Minibinder substitutions against Blautia TnpV

The binder covered a mostly helical surface of the TnpV protein from Blautia, where exposed tyrosines and charged side chains surrounded a stretch of nonpolar residues. All structures and outcomes here came from computation, and no affinity was measured.

Target: MEEEKKKCYYRSMGNKRGFERAAGLEADRRLMESYYPRRAGLLKALVTDECDRLEYEGSFIYDEYPDRRNIERICREISSQAREYPELQAMEKKEEGEAELLDEFIGALFCQEIHQRRCMRKLLR

Starting binder, 64 residues: NELSPEMLAKIRRAAEIMAYNYVLFLESTPEGAAMSEEEKEALYNDKVEIMAEFMAKMERILQQ

The predicted pose of the binder on its target:
């Protein structure tokens, strides 16, 4: 049905004007954070800590075209750190591909954090 | 061990937000900038499923 395509989150956000999209993304981020403190808290902290180390003038996270290989390398480092925590080790033993799900989740968190910082930098200029 | 419909809906929504931000960031890379809108939407949909699966697994573990 056409309504499903028109109301798809991806297309809905793409149809918004820039300031409406930014407000929508911020509201959505707050919603996500409001009910994931326990399950995302450790991973978010690891991601935030790494991004804080990357917060400097000339950092690749602010390049117009950030190098994907650097992103993948850092995400692998964060994944390695995450796997040292018992809370997350239970995920690795349940199903084939468990490491891939953790890596994908960390990648999404990292990209989300970088995107937010890039947006904030633009606002402060 | 069974997640409520309300929890599953929250997980789905969070997965959509994460997948969207992932695609937005990819658009800043040469590979992502070269992707068609159809390819990006397909990638978005794939990431929604992966993220929702991971979050559902985490939630089940936390309820034990």
């Amino acid at each position: 049905m056409e309504e499903e395509k028109k109301k798809c989150y991806y297309r809905s956000m793409g149809n918004k004007r820039g300031f409406e999209r930014a407000a929508g993304l911020e509201a959505d981020r707050r919603l996500m954070e409001s009910y994931y403190p326990r399950r995302a808290g450790l991973l978010k902290a690891l991601v935030t800590d790494e991004c804080d180390r990357l917060e400097y003038e000339g950092s690749f996270i602010y390049d117009e075209y950030p190098d994907r290989r650097n992103i993948e390398r850092i995400c692998r480092e964060i994944s390695s750190q995450a796997r040292e925590y018992p809370e997350l080790q239970a995920m690795e033993k349940k199903e084939e591909g468990e490491a891939e799900l953790l890596d994908e989740f960390i990648g999404a968190l990292f990209c989300q954090e970088i995107h937010q910082r890039r947006c904030m930098r633009k606002l402060l200029r | 061990n069974e997640l409520s419909p309300e929890m599953l809906a929250k997980i789905r929504r969070a997965a959509e937000i994460m997948a969207y931000n992932y695609v937005l960031f990819l658009e800043s890379t040469p590979e992502g900038a070269a992707m068609s809108e159809e390819e990006k939407e397909a990638l978005y949909n794939d990431k929604v499923e992966i993220m929702a699966e991971f979050m559902a697994k985490m939630e089940r573990i936390l309820q034990q």

Each design was made from the best one so far, the parent, and compared with it. Substitutions always refer to the binder.

Together, M18→I and Y20→R were predicted to help binding, and both were kept. In the first helix, I18 retained methionine's packing against target M32, F105, A108 and L109. R20 gave up target Y9 and L25 but formed a salt bridge with target D28, a plausible source of the shared gain.

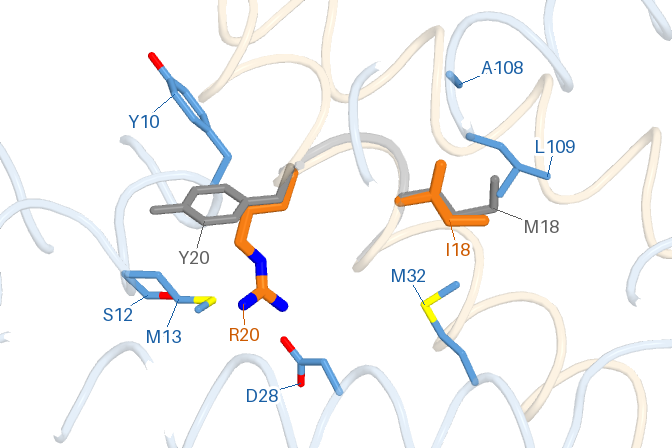
M18→I and Y20→R near target D28, M32 and L109, with old side chains gray, new ones orange and target residues blue. These views use one predicted model apiece and draw its polar contacts as dashes; the text counts only contacts that most of the models share.

The F25→W, F54→K form was predicted to perform far worse than the parent, with no reliable placement on the target. F25 had nestled among target P66, I71, C111 and I114, and F54, in the third helix, among target L43, M91, L102 and F105. Extra bulk at the former or buried charge at the latter could have been responsible.

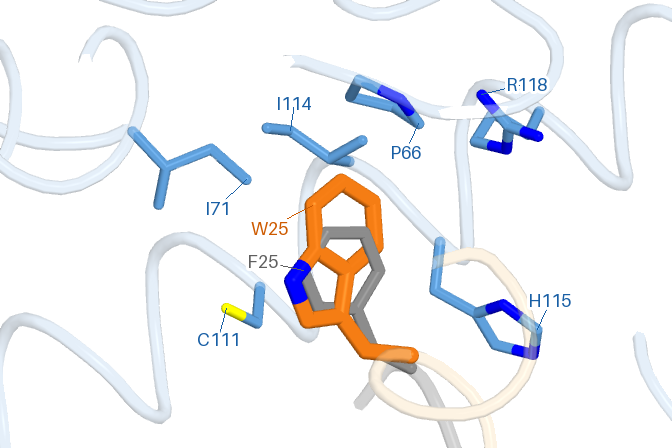
F25→W with target P66, I71, C111 and I114.

Introduced alone, A14→I produced a predicted gain in binding and was carried forward. Alanine had only grazed target M32, whereas isoleucine reached target L31, M32 and Y35, apparently filling spare room beside the first helix.

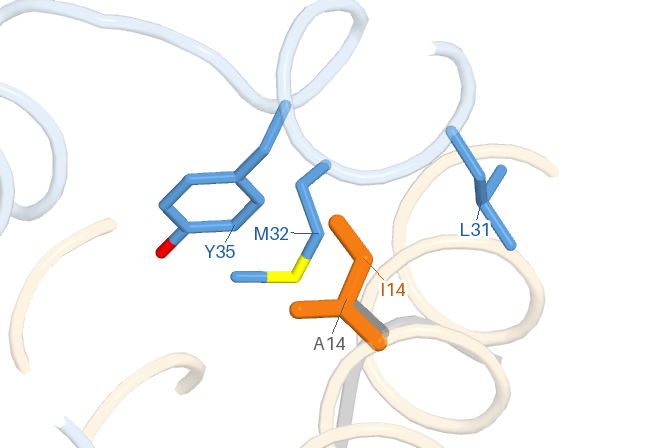
A14→I with target L31, M32 and Y35.

The E37→D, K47→P variant was predicted to engage the target far less strongly, and its position was uncertain. E37 had hydrogen-bonded to target Y10 and paired with target R11, while K47 had paired with target E104. Aspartate may have fallen short, and proline both removed a charge and risked distorting the third helix.

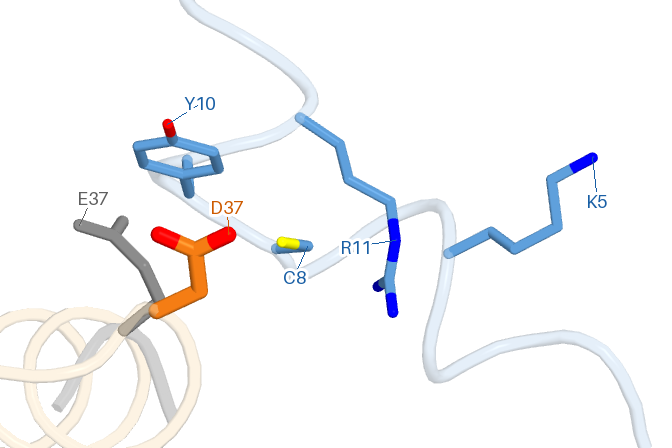
E37→D with target Y10 and R11.

Modelling placed R20→E below the parent. Glutamate hydrogen-bonded to target S12 but lost the packing on target Y10 and the salt bridge to target D28, suggesting that this acidic neighbourhood preferred a positive charge.

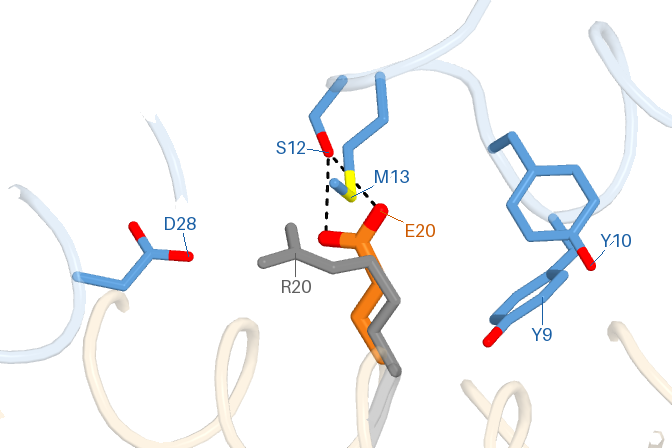
R20→E with target Y10, S12 and D28.

F25→R with E53→P was predicted to hurt binding badly, leaving no trustworthy arrangement of the complex. Arginine put a charge in place of a well-packed ring, and proline interrupted the third helix where E53 had touched target L101. Either might have sufficed.

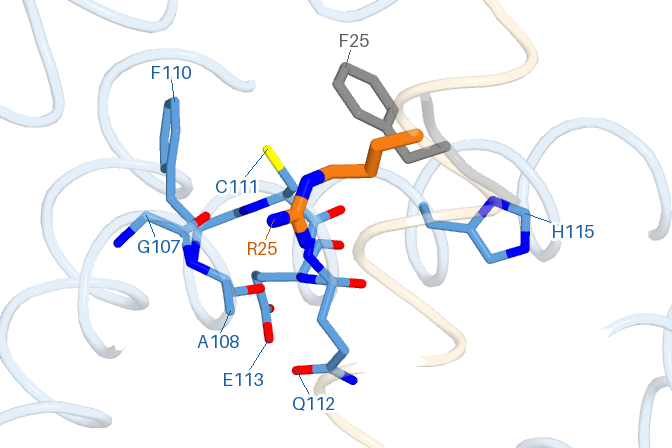
F25→R, overlaid on the earlier design's pose, with target A108, C111 and H115.

The R13→K, I50→L form outperformed the parent in prediction and replaced it. K13 still lay against target L31, and L50 kept target L101 while losing E104. Binder N21 regained a hydrogen bond to target Q112, but the substituted residues' own contacts did not explain the improvement.

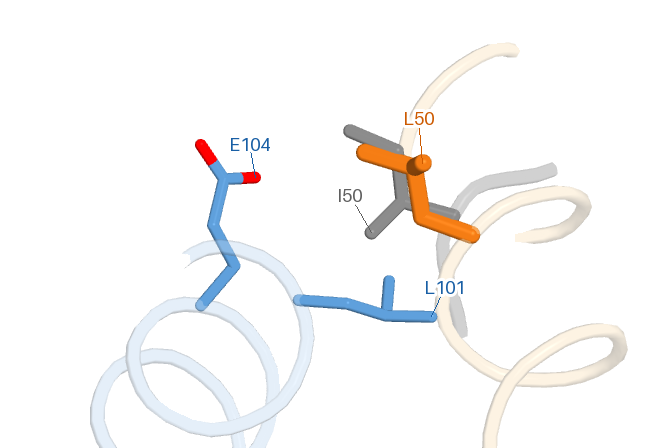
I50→L with target L101 and E104.

I18→V with E37→Q produced a large predicted loss in binding. The shorter valine no longer reached target F105. The uncharged glutamine lost the salt bridge to target R11 and the hydrogen bond to target Y10, so both ends of the interface may have suffered.

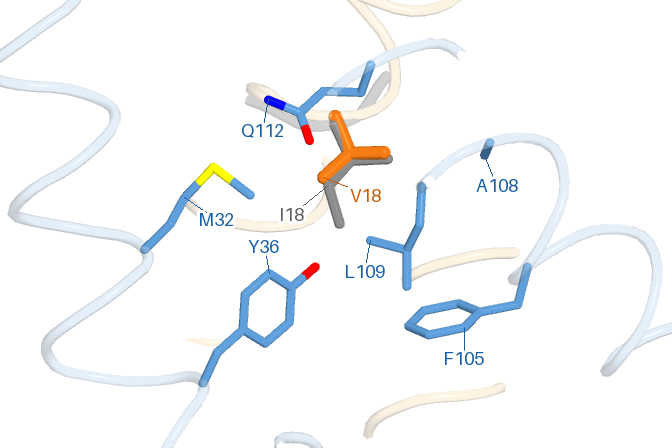
I18→V with target M32, F105, A108 and L109.

The I11→F, F25→M variant was expected to bind far less strongly than the parent. F11 hardly met target Y35, on which isoleucine had rested, and M25 lost target I71. Both remained nonpolar, so shape probably mattered.

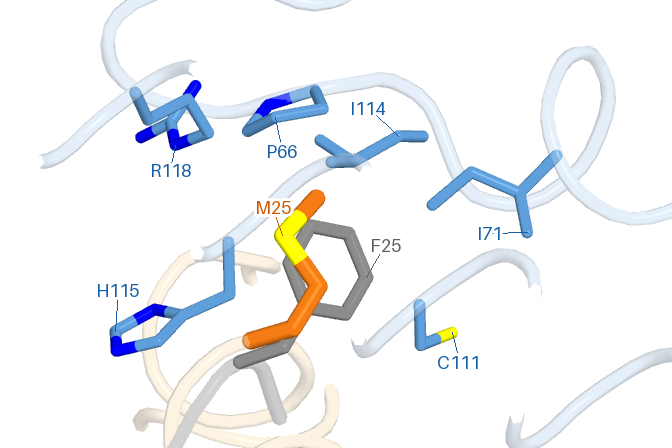
F25→M with target P66, I71, C111 and I114.

Computation put I17→V with R20→D far below the parent. V17 kept its contacts with target D28 and M32, but D20 left target D28 to pair with target R17 and R21. Binder I18 and N21 also lost contacts, so the new salt bridges seemingly came at the expense of the existing fit.

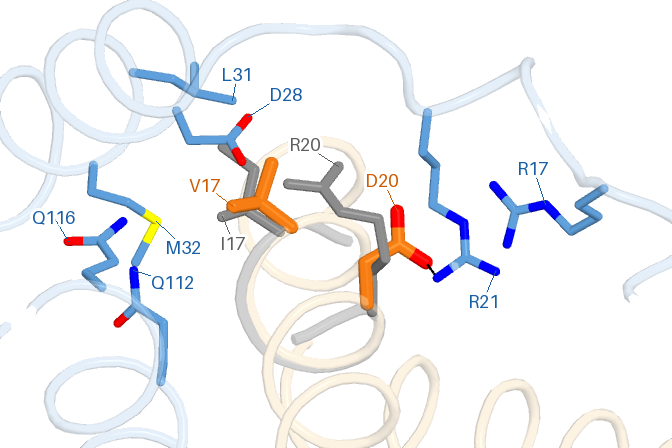
I17→V and R20→D with target R17, R21, D28 and M32.

K10→R was predicted to be about neutral for binding and was not kept. Arginine lay against target Y35 as lysine had, preserving a long, positively charged side chain there.

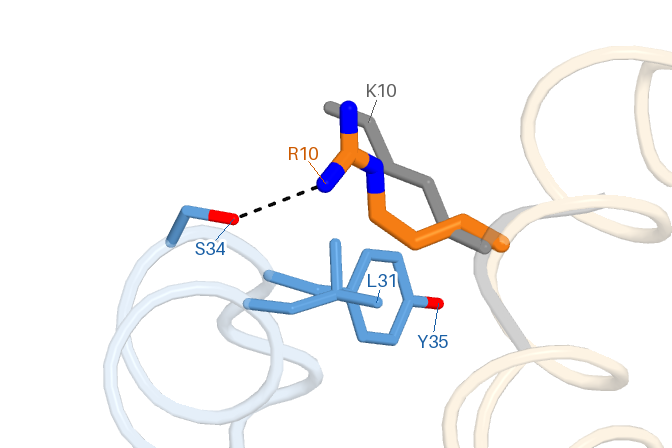
K10→R with target L31, S34 and Y35.

The E31→S, K57→D form performed far worse than the parent in the model. Serine lost the second helix's salt bridge to target R68. Aspartate replaced K57's salt bridge to target E98 with a close, probably repulsive, meeting of negative charges.

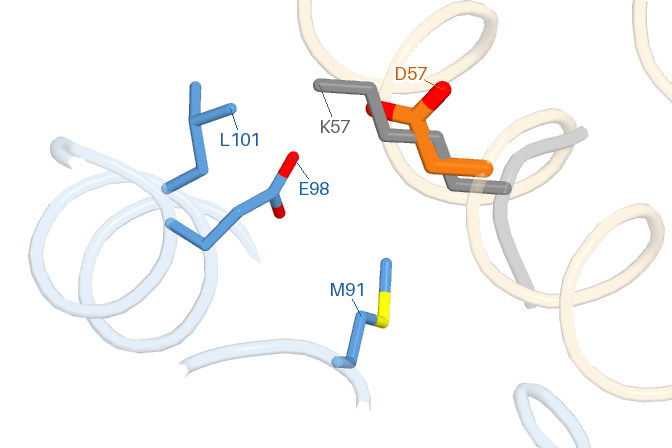
K57→D with target M91, E98 and L101.

Introduced together, K10→R, I14→A, I17→G and D46→E produced a large predicted gain, and all were carried forward. R10 now hydrogen-bonded to the backbone of target Y35 and Y36. A14 kept those tyrosines but gave up target L31 and M32, G17 scarcely met the target, and position 46 still made no lasting contact. Since K10→R alone had been neutral and isoleucine had earlier beaten alanine, context evidently mattered. Smaller residues at 14 and 17 may have let the first helix settle differently, though no substitution could be credited separately.

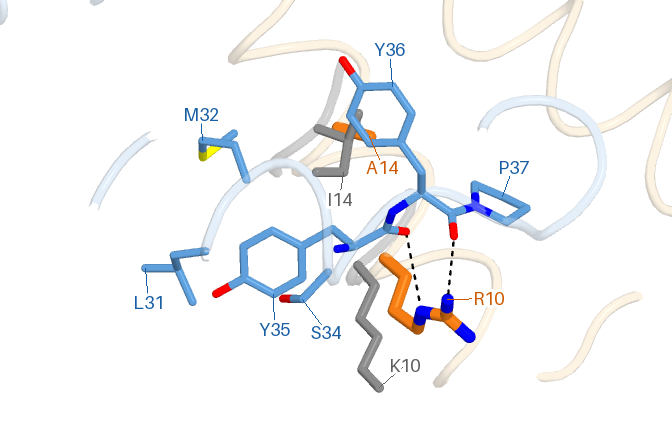
I14→A and K10→R with target M32, Y35 and Y36.

The K13→S, I18→S variant was predicted to engage the target far less strongly, with no dependable binding position. K13 had leaned on target Y35, and I18 on target Y36, F105, A108 and L109. Small, polar serines probably could not replace that packing.

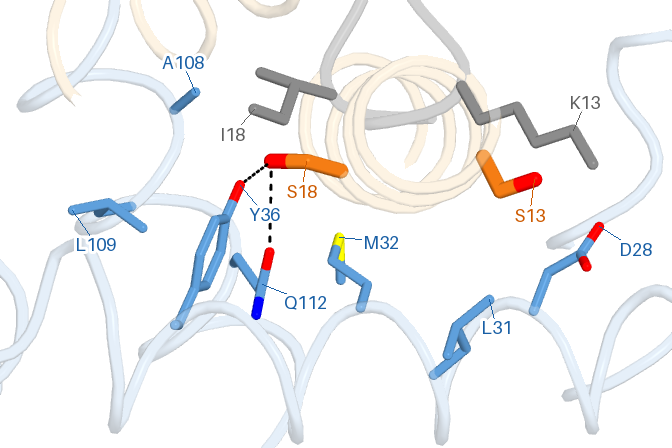
I18→S and K13→S with target M32, Y36, A108 and L109.

The prediction for E37→Q with F54→K fell far below the parent. Q37 again lost its polar links to target Y10 and R11. K54 left phenylalanine's nonpolar pocket for a salt bridge with target E104, and the binder shifted, losing R10's hold on target Y35.

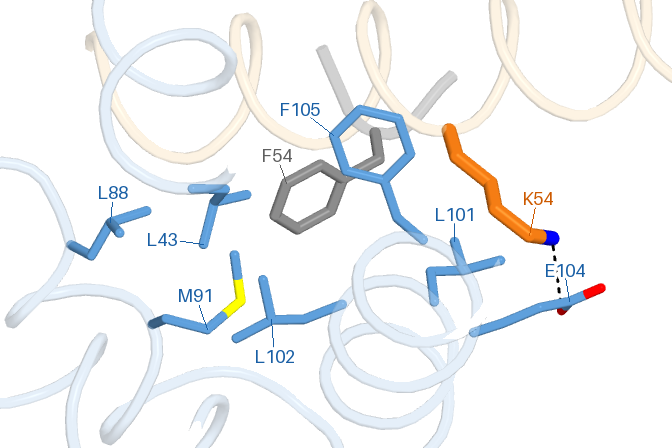
F54→K with target L43, M91, E104 and F105.

M58→I made little predicted difference to binding and was not kept. Both side chains packed against target R39, L88 and M91, suggesting some tolerance of nonpolar shape late in the third helix.

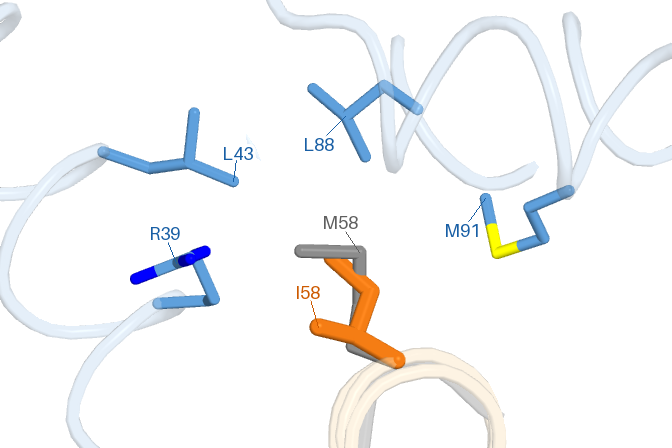
M58→I with target R39, L88 and M91.

The S28→L, P30→Q form was predicted to perform far worse than the parent. Like serine, L28 only brushed target E64, Y65 and R118, while Q30 lost proline's packing on target Y65. Proline's rigidity may also have helped position the second helix.

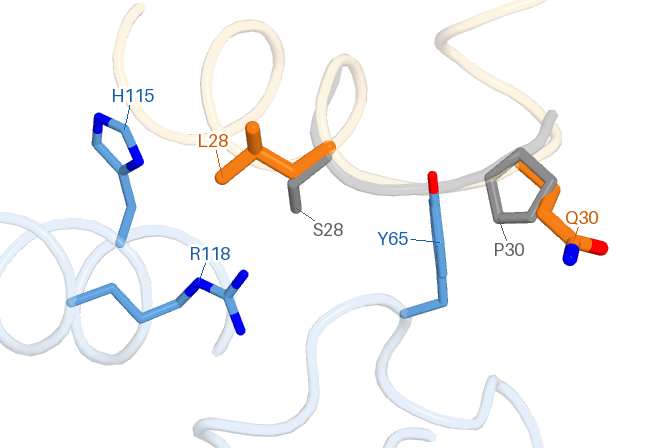
S28→L and P30→Q with target Y65, H115 and R118.

The best design overall carried K10→R, R13→K, I17→G, M18→I, Y20→R, D46→E and I50→L, with position 14 back at alanine. It was predicted to bind far better than the starting binder, with a confidently modelled interface.

Best binder: NELSPEMLARIRKAAEGIARNYVLFLESTPEGAAMSEEEKEALYNEKVELMAEFMAKMERILQQ

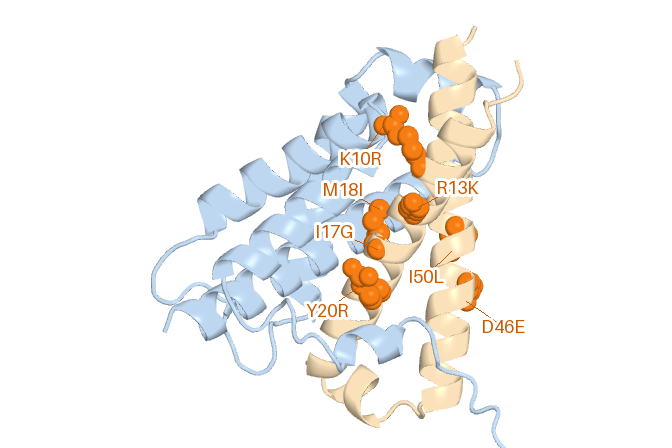
The whole complex, with the target pale blue, the binder pale orange and side chains that differ from the start as orange spheres.

The predictions favored a nonpolar core of binder I18 against target F105, A108 and L109, F25 against target I71, C111 and I114, and F54 against target L43, M91, L102 and F105, with P30 on target Y65. Position 58 accepted methionine or isoleucine. Beside target Y35 and Y36, they favored R10 combined with small residues at 14 and 17, although isoleucine was better at 14 in an earlier background.

Around that core they favored complementary charges: binder R20 with target D28, E31 with target R68, E37 with target R11, K47 with target E104 and K57 with target E98. They disfavored acids at 20 or 57, shortening or neutralizing E37, smaller residues at 18, replacing F25 or F54, and prolines within the third helix. Of these warnings, only glutamate at 20 was tested alone; the rest came from paired substitutions.